Nanobody replacements against a Magnetobacterium STAS domain

The target was the sulfate transporter/antisigma-factor antagonist STAS from Magnetobacterium.

Target sequence: MLVNMERNKTMHRLTVDGEMTIVNAVELKKVFVDSLEGCSEVEVDLSRVSEFDSAGFQLLLALKLATQKQNKGFRVTAHSPSTTQALKLYNMKGEF

Starting nanobody, numbered sequentially along the chain: EVQLVESGGGLVQAGGSLRLSCVASGIILSANLIAWYRQPPGNERDWVATIVDGEPLDADSVKGRFTVSRDNAKNTLYLQMNSLEPEDTATYYCWDFNRQIWGQGTLVTVSS

Folding the sequences together gives this model.
Amino acid sequence: MLVNMERNKTMHRLTVDGEMTIVNAVELKKVFVDSLEGCSEVEVDLSRVSEFDSAGFQLLLALKLATQKQNKGFRVTAHSPSTTQALKLYNMKGEF
Amino acid sequence: EVQLVESGGGLVQAGGSLRLSCVASGIILSANLIAWYRQPPGNERDWVATIVDGEPLDADSVKGRFTVSRDNAKNTLYLQMNSLEPEDTATYYCWDFNRQIWGQGTLVTVSS
């Protein structure tokens, strides 16, 4: 399963296990959108992300934007080598 | 040949406004993830703003004072900067995430 969502009352935690790329973008977007229902906070665990391209990054940005528009909490709890390298390249580690 | 060319920088008084342009050639802006970054003197380049799903997203450091927009007919990305502060002084760049290409930058100086 590419994305696993755990619901703990007002917090939803997403764990991505696999590729965050254009290949999986539609599936990822659907789960990310669904994660916003019934929560005040979304946490994302990227520690198992095996590949991360600009499409995957755009989805992460879209989730951040959606939580901000809904006045919900957002944070990334863990990174993989691929997400760490990409965010370092983009000079955006402080934003995630 | 892919090229990003920034313009619109200059000297502006604190509290003022400025609009930057980034004209792209060799790519279609709406089909790529393009962002504004800035490099203050003596510092690294920091992300400023990006369009995501047709909506502007800005960095916390600019706190709703900057708005990114796009004109697809002109293949141009804009950055509207309002309520400028001396801390906004930097060279502003466009960045294409897919091709990992920077523009040459445009200097913005905000005087007190």
């Amino acid at each position: 399963m590419l994305v696993n969502m755990e619901r703990n009352k007002t917090m939803h935690r997403l764990t991505v296990d696999g590729e965050m790329t254009i290949v999986n973008a539609v599936e990822l977007k659907k789960v990310f959108v669904d994660s916003l229902e019934g929560c005040s906070e979304v946490e994302v665990d990227l520690s198992r992300v095996s590949e991360f391209d600009s499409a995957g990054f755009q989805l992460l940005l879209a989730l951040k934007l959606a939580t901000q528009k809904q006045n919900k909490g957002f944070r990334v709890t863990a990174h993989s080598p691929s997400t760490t390298q990409a965010l370092k390249l983009y000079n955006m580690k402080g934003e995630f | 040949e892919v090229q990003l060319v920034e313009s619109g920088g200059g000297l502006v008084q604190a509290g003022g406004s400025l609009r930057l342009s980034c004209v792209a050639s060799g790519i279609i802006l709406s089909a790529n993830l393009i962002a504004w970054y800035r490099q203050p003197p003596g510092n690294e380049r920091d992300w400023v703003a990006t369009i995501v799903d047709g909506e502007p997203l800005d960095a916390d450091s600019v706190k709703g004072r900057f708005t990114v927009s796009r004109d697809n007919a002109k293949n141009t990305l804009y950055l509207q900067m309002n309520s400028l502060e001396p801390e906004d002084t930097a060279t502003y760049y466009c960045w294409d995430f897919n091709r990992q290409i920077w523009g040459q930058g445009t200097l913005v100086t905000v005087s007190s």

All structures and binding outcomes here were computed, with no affinity measurements behind them.

The first trial made the replacement Phe97→Ile in the binder's CDR3. The variant was predicted to bind about as well as the starting design, which remained the reference. Isoleucine packed against target Phe57 and Tyr90 as the ring had, suggesting that a branched hydrophobic group could serve here. Binder Arg45 lost its backbone hydrogen bond to target Asn91, while binder Tyr37, Val52 and Leu57 gained packing.

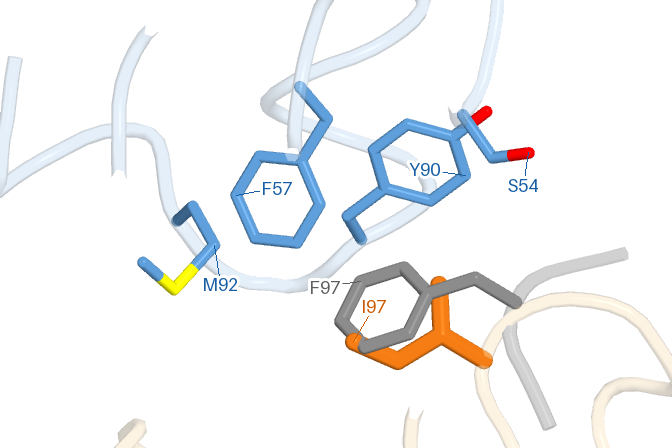
Phe97→Ile near target Ser54, Phe57, Tyr90 and Met92, with the old side chain gray, the new one orange and target residues blue. The close-ups each come from a single predicted structure, whose polar contacts are dashed; the text follows the consensus of the predictions, so the two can differ.

Asp53→Ile, in CDR2, was expected to weaken the complex and was dropped. The aspartate had only grazed target Lys29, Gln58 and Ala62, and the variant could not be placed reliably. A negative charge may suit the neighborhood of the lysine, but such faint contacts did not settle the cause.

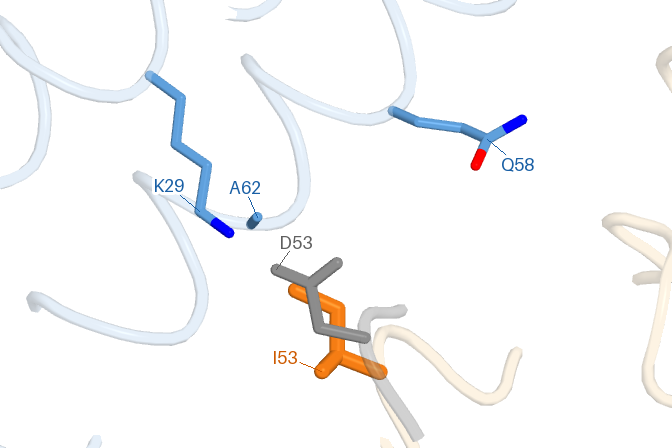
Asp53→Ile with target Lys29, Gln58 and Ala62.

Per the model, Val52→Ala in CDR2 probably impaired recognition severely. Valine had packed against target Leu61 and Ala62, whereas the alanine variant had no dependable binding geometry. A lone methyl group was presumably too short to cover this hydrophobic patch.

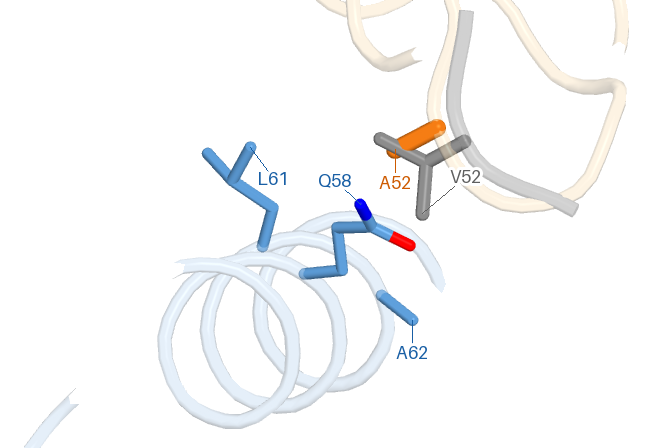
Val52→Ala with target Gln58, Leu61 and Ala62.

For the Val52→Gly variant, predicted binding was also far worse, and its position on the target was uncertain. Glycine removed the side chain that had met target Leu61 and Ala62 and may have loosened the loop. Both truncations pointed to a need for nonpolar bulk, and valine stayed.

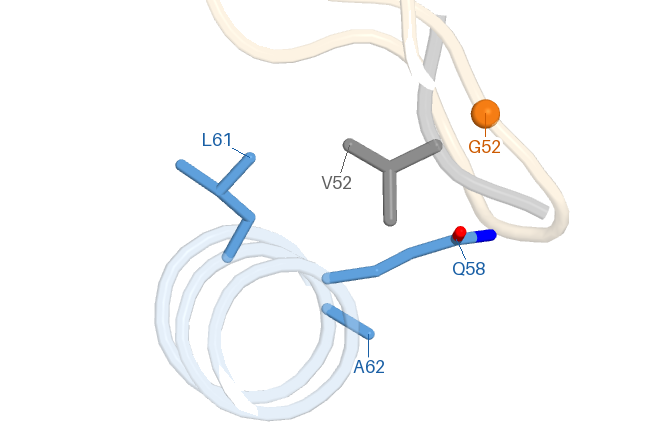
Val52→Gly, laid onto the earlier design's pose, with target Gln58, Leu61 and Ala62.

Asn98→His, in CDR3, was expected to leave the complex essentially unchanged and was not kept. Asparagine had hydrogen-bonded to target Ser54, which histidine only brushed, while binder Leu57 gained packing on target Lys64. The hydrogen bond appeared dispensable.

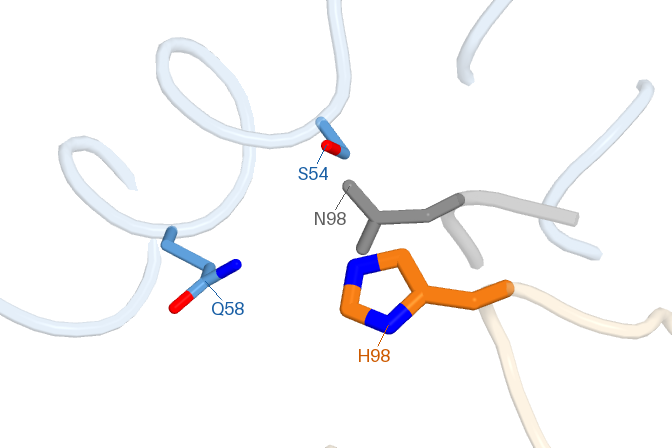
Asn98→His with target Ser54 and Gln58.

In the model, Leu57→Thr in CDR2 probably left recognition intact. Leucine had reached target Leu61 and Leu65, and the shorter, more polar threonine kept only Leu65. Binder Leu33 and Val52 still covered target Leu61, which may explain the tolerance. The reference did not change.

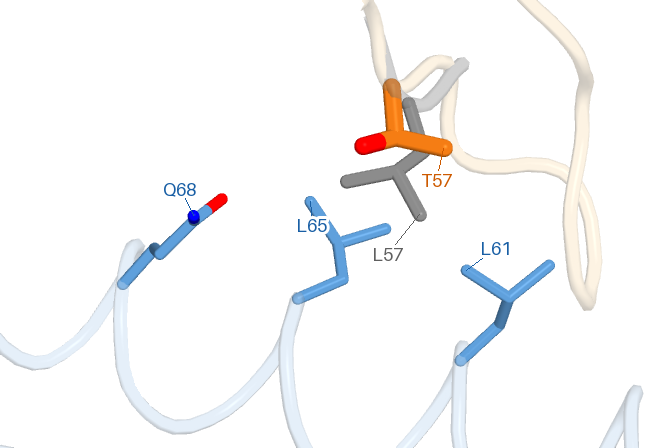
Leu57→Thr with target Leu61, Leu65 and Gln68.

For the Pro56→Met variant, altered in CDR2, predicted binding was better, and it became the reference. Both residues made only marginal contact with target Leu65, so direct packing did not explain the gain. Binder Phe97 newly packed on target Met92, and removing proline's backbone constraint may have let the nanobody settle differently.

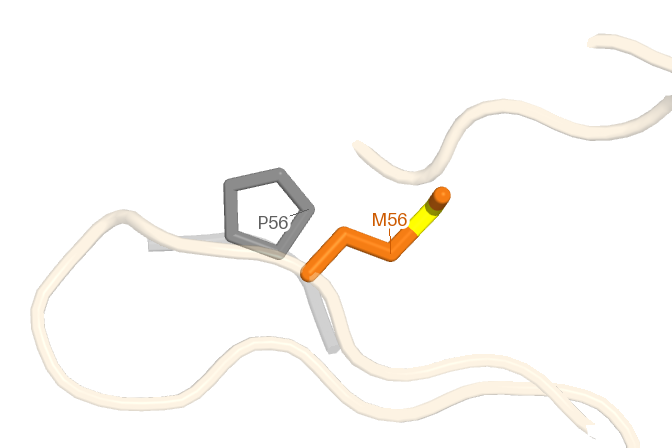
Pro56→Met, with no target residue close enough to be drawn.

Val52→Leu was expected to make little difference to this complex and was not adopted. Leucine kept target Leu61 and Ala62 and extended to Leu65. The backbone of binder Met56 gained a hydrogen bond to target Gln68, and binder Asn98 switched its hydrogen bond from target Ser54 to Gln58. The larger side chain fitted, but the added contacts brought no clear benefit.

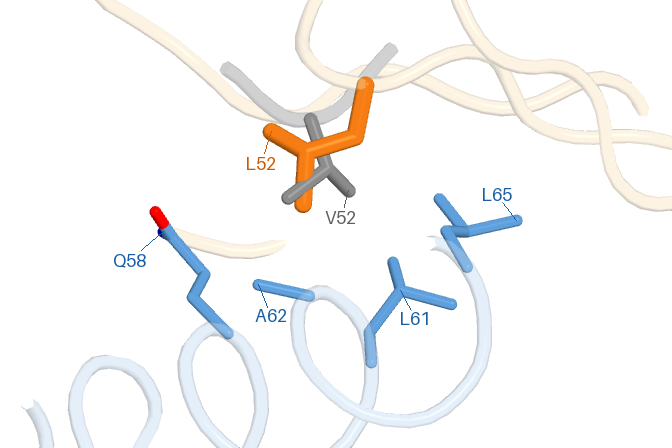
Val52→Leu with target Gln58, Leu61, Ala62 and Leu65.

Per the model, Phe97→Ala probably damaged recognition badly, and it was discarded. The ring had lain against target Phe57, Tyr90 and Met92, and without it no convincing complex emerged. Alanine likely left this aromatic and sulfur-containing cluster unfilled.

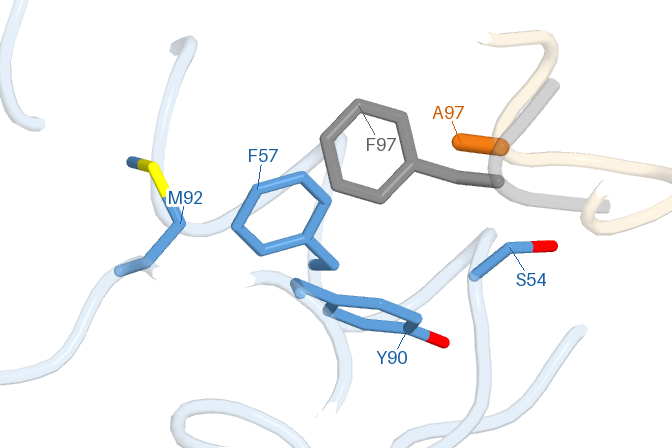
Phe97→Ala with target Ser54, Phe57, Tyr90 and Met92.

For the Thr50→Met variant, another CDR2 replacement, the interface was predicted to be weaker, so the reference stood. Methionine packed on target Leu61, which threonine had scarcely reached, but binder Leu33 in CDR1 lost its own contact with that residue. The longer side chain may have displaced a neighbor instead of adding coverage.

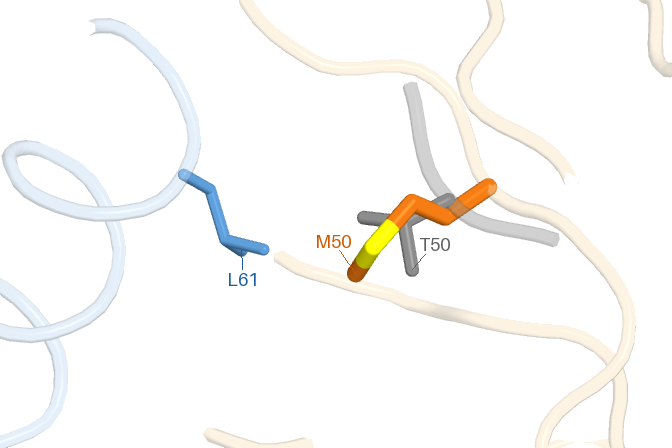
Thr50→Met with target Leu61.

Thr50→Met, Val52→Leu and the CDR3 replacement Gln100→Lys were together expected to weaken the complex greatly, and were rejected. Met50 packed on target Leu61 and Met92, and Leu52 retained target Leu61 and Ala62. Lys100 found no stable partner where glutamine had skimmed target Leu89. Binder Leu33 again left target Leu61, and binder Asn98 lost its bond to target Ser54. The loss could not be assigned to one replacement.

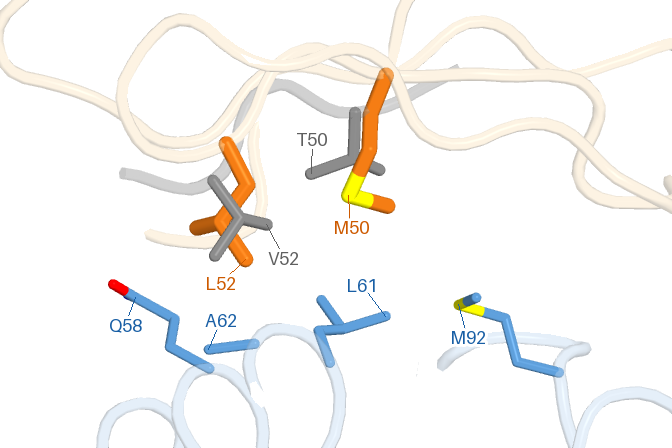
Val52→Leu and Thr50→Met with target Gln58, Leu61, Ala62 and Met92.

Phe97→Ile was then repeated on the reference carrying Met56. Per the model, it probably impaired recognition severely, and phenylalanine stayed. No reliable arrangement replaced the ring's packing on target Phe57, Tyr90 and Met92. Only position 56 distinguished this from the first trial, so the fit with Met56 may have depended more on the full ring.

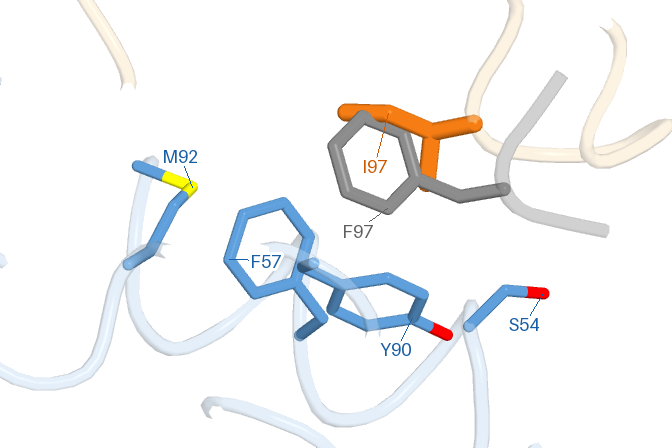
Phe97→Ile with target Ser54, Phe57, Tyr90 and Met92.

For the variant combining Thr50→Met, Val52→Leu and Asn98→Glu, predicted binding was worse, and nothing was carried forward. Met50 packed on target Leu61, and Leu52 on target Leu61 and Ala62, while Glu98 gave up the hydrogen bond to target Ser54. Binder Gln100 gained packing on target Leu89, but binder Leu33 lost target Leu61. The pattern resembled Thr50→Met alone, although the contributions were not separated.

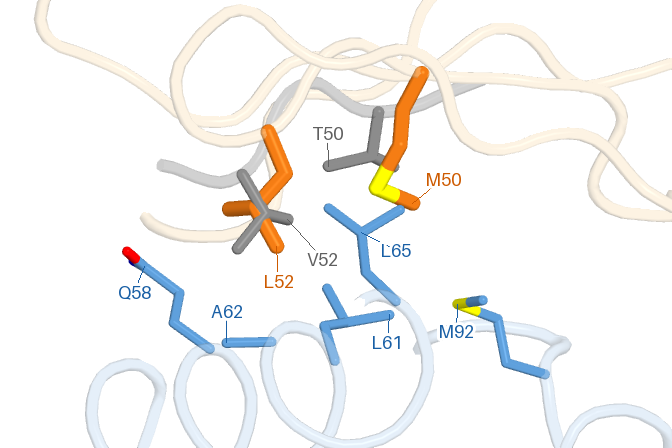
Val52→Leu and Thr50→Met with target Gln58, Leu61, Ala62, Leu65 and Met92.

Thr50→Met, Ala59→Gln in CDR2 and Asn98→Lys were jointly expected to strengthen the complex, and all three entered the reference. Met50 now packed on target Met92 instead of Leu61. Position 59 made no lasting target contact before or after, and Lys98 only grazed target Ser54, without the hydrogen bond. Framework Trp47 of the binder gained a hydrogen bond to target Glu95, while binder Leu33 again lost target Leu61. These contacts did not single out a cause.

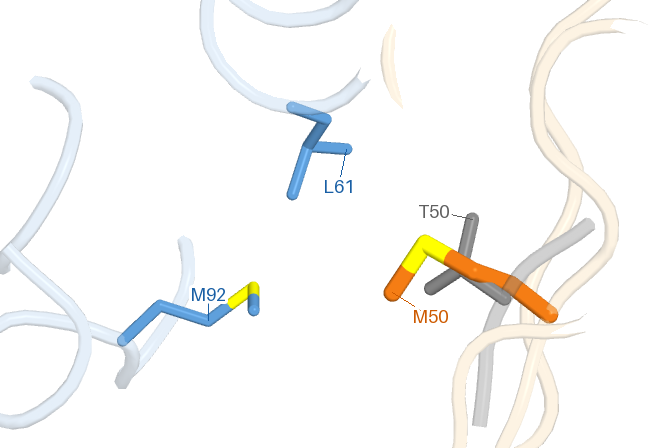
Thr50→Met with target Leu61 and Met92.

In the model, the reversal Met50→Thr probably impaired recognition heavily, so methionine was retained. Methionine had packed on target Met92, and the threonine variant could not be positioned with confidence. Met50 therefore mattered alongside Gln59 and Lys98, despite being unfavorable without them. Its long, flexible side chain apparently helped only in suitable surroundings.

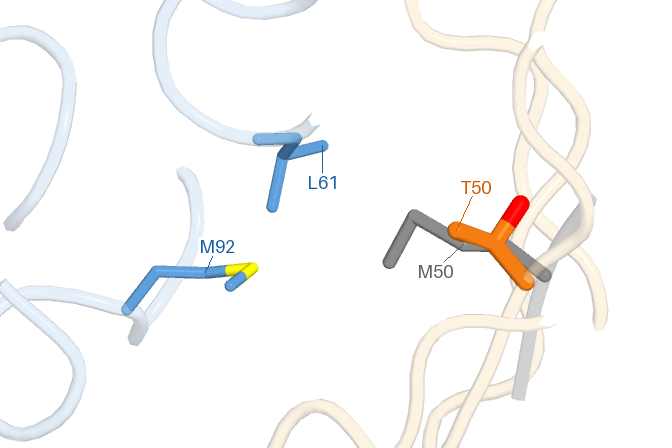
Met50→Thr with target Leu61 and Met92.

For the variant with Glu55→Tyr in CDR2, Phe97→Gln and Gln100→Met, predicted binding was far worse, and the set was dropped. Glu55 had formed a salt bridge with target Lys69, Phe97 had packed on target Phe57 and Tyr90, and Gln100 had lightly touched target Leu89. The variant had no trustworthy pose. Losing the charge pair or putting a polar amide against aromatic rings could each have contributed.

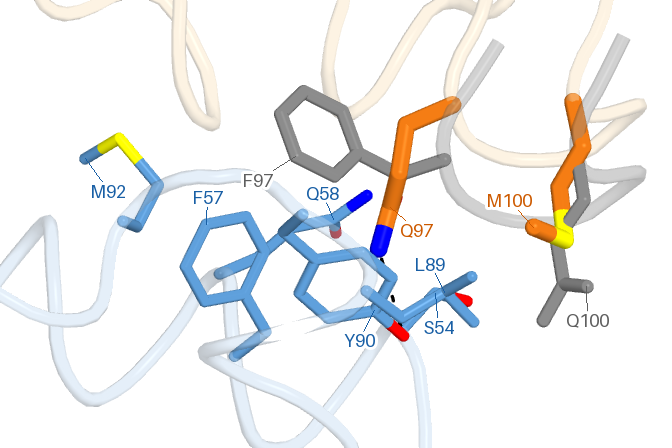
Phe97→Gln and Gln100→Met with target Ser54, Phe57, Gln58, Leu89, Tyr90 and Met92.

Phe97→Trp was expected to weaken the complex sharply and was set aside. Phenylalanine had fitted against target Phe57 and Tyr90, but the tryptophan variant's placement was unresolved. The larger indole may have crowded the site, suggesting that shape mattered as well as aromatic character.

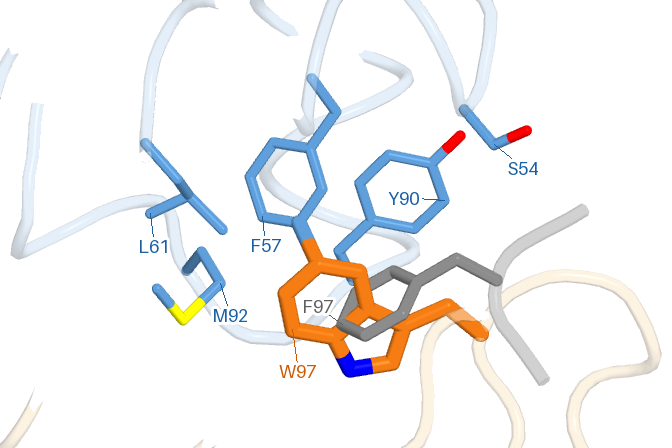
Phe97→Trp with target Ser54, Phe57, Leu61, Tyr90 and Met92.

Val52→Leu was tried on the reference containing Met50, Met56, Gln59 and Lys98. Per the model, it probably enhanced recognition greatly, and the variant became the reference. Valine had packed on target Leu61, Ala62 and Leu65, whereas leucine covered Gln58, Leu61 and Ala62. Binder Leu33 and Met50 both gained packing on target Leu61. Binder Asp46 formed a hydrogen bond to target Asn91, while the one between binder Trp47 and target Glu95 disappeared. Leucine, earlier neutral on its own, seemed here to complete a hydrophobic cluster around target Leu61.

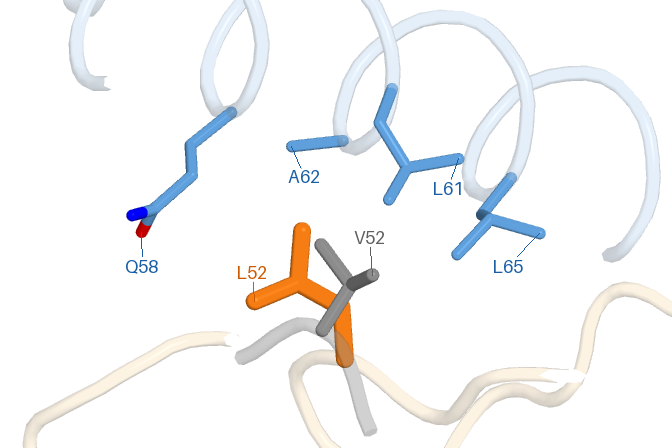
Val52→Leu with target Gln58, Leu61, Ala62 and Leu65.

For the variant with Glu55→Trp, Leu57→Arg and Phe97→Ala, predicted binding was far worse, and the reference was kept. Glu55 had packed on target Leu65 and Lys69 and paired with the lysine's charge. Leu57 had packed on target Lys64, Leu65 and Glu95, and Phe97 on target Phe57 and Tyr90. No credible complex remained. Phe97→Ala alone had been very damaging in an earlier reference, so the other replacements could not be judged.

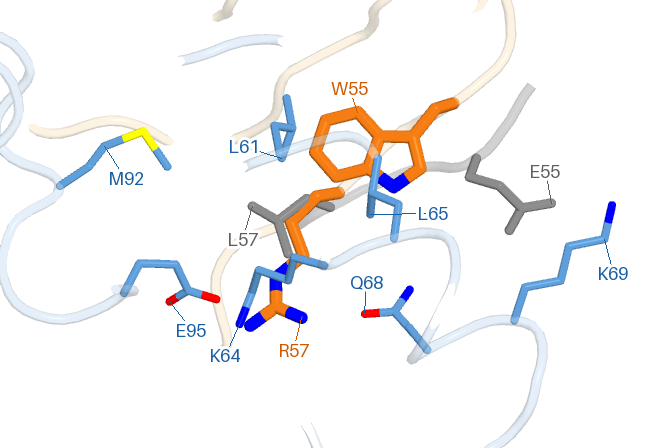
Leu57→Arg and Glu55→Trp, laid onto the earlier design's pose, with target Leu61, Lys64, Leu65, Gln68, Lys69, Met92 and Glu95.

The best design carried Thr50→Met, Val52→Leu, Pro56→Met, Ala59→Gln and Asn98→Lys. It had a confidently modelled interface and was predicted to bind far better than the start.

Final sequence: EVQLVESGGGLVQAGGSLRLSCVASGIILSANLIAWYRQPPGNERDWVAMILDGEMLDQDSVKGRFTVSRDNAKNTLYLQMNSLEPEDTATYYCWDFKRQIWGQGTLVTVSS

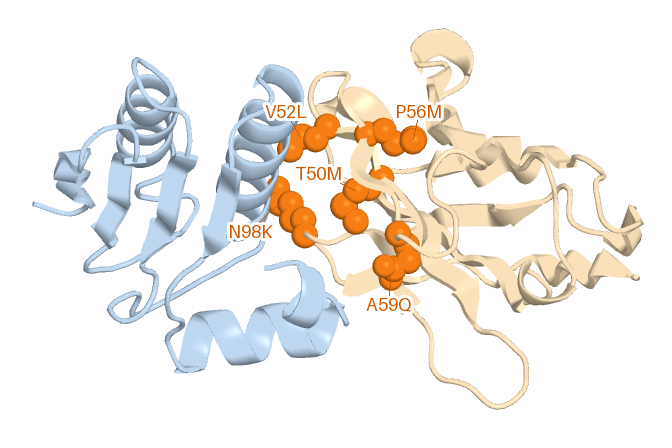
The final complex, with the target pale blue, the binder pale orange and side chains that differ from the start as orange spheres.

The predictions favored hydrophobic coverage of the target's largely helical face. Binder Leu33, Met50 and Leu52 converged on target Leu61, with Met50 also reaching target Met92. Phenylalanine at binder position 97, against target Phe57 and Tyr90, was the most dependable choice there. Methionine was preferred to proline at position 56, whose backbone finally bonded to target Gln68. Met50 was favored only with Gln59 and Lys98 present, and Leu52 helped only in that setting.

Around this core, the favored design paired binder Glu55 with target Lys69 and laid binder Leu57 along target Lys64, Leu65 and Glu95. In the binder's framework, Tyr37 bonded to the backbone of target Tyr90, Arg45 and Asp46 bonded to target Asn91, and Trp47 packed on target Met92 and Glu95. Of these, only position 57 was tested alone, and it tolerated threonine. The hydrogen bond from position 98 to target Ser54 appeared optional.

The predictions disfavored alanine or glycine at binder position 52, isoleucine at 53, and alanine or tryptophan at 97, where isoleucine was tolerated only in the starting design. They favored fitting the hydrophobic side chains as a group, since the same replacement could fare very differently once other positions had changed.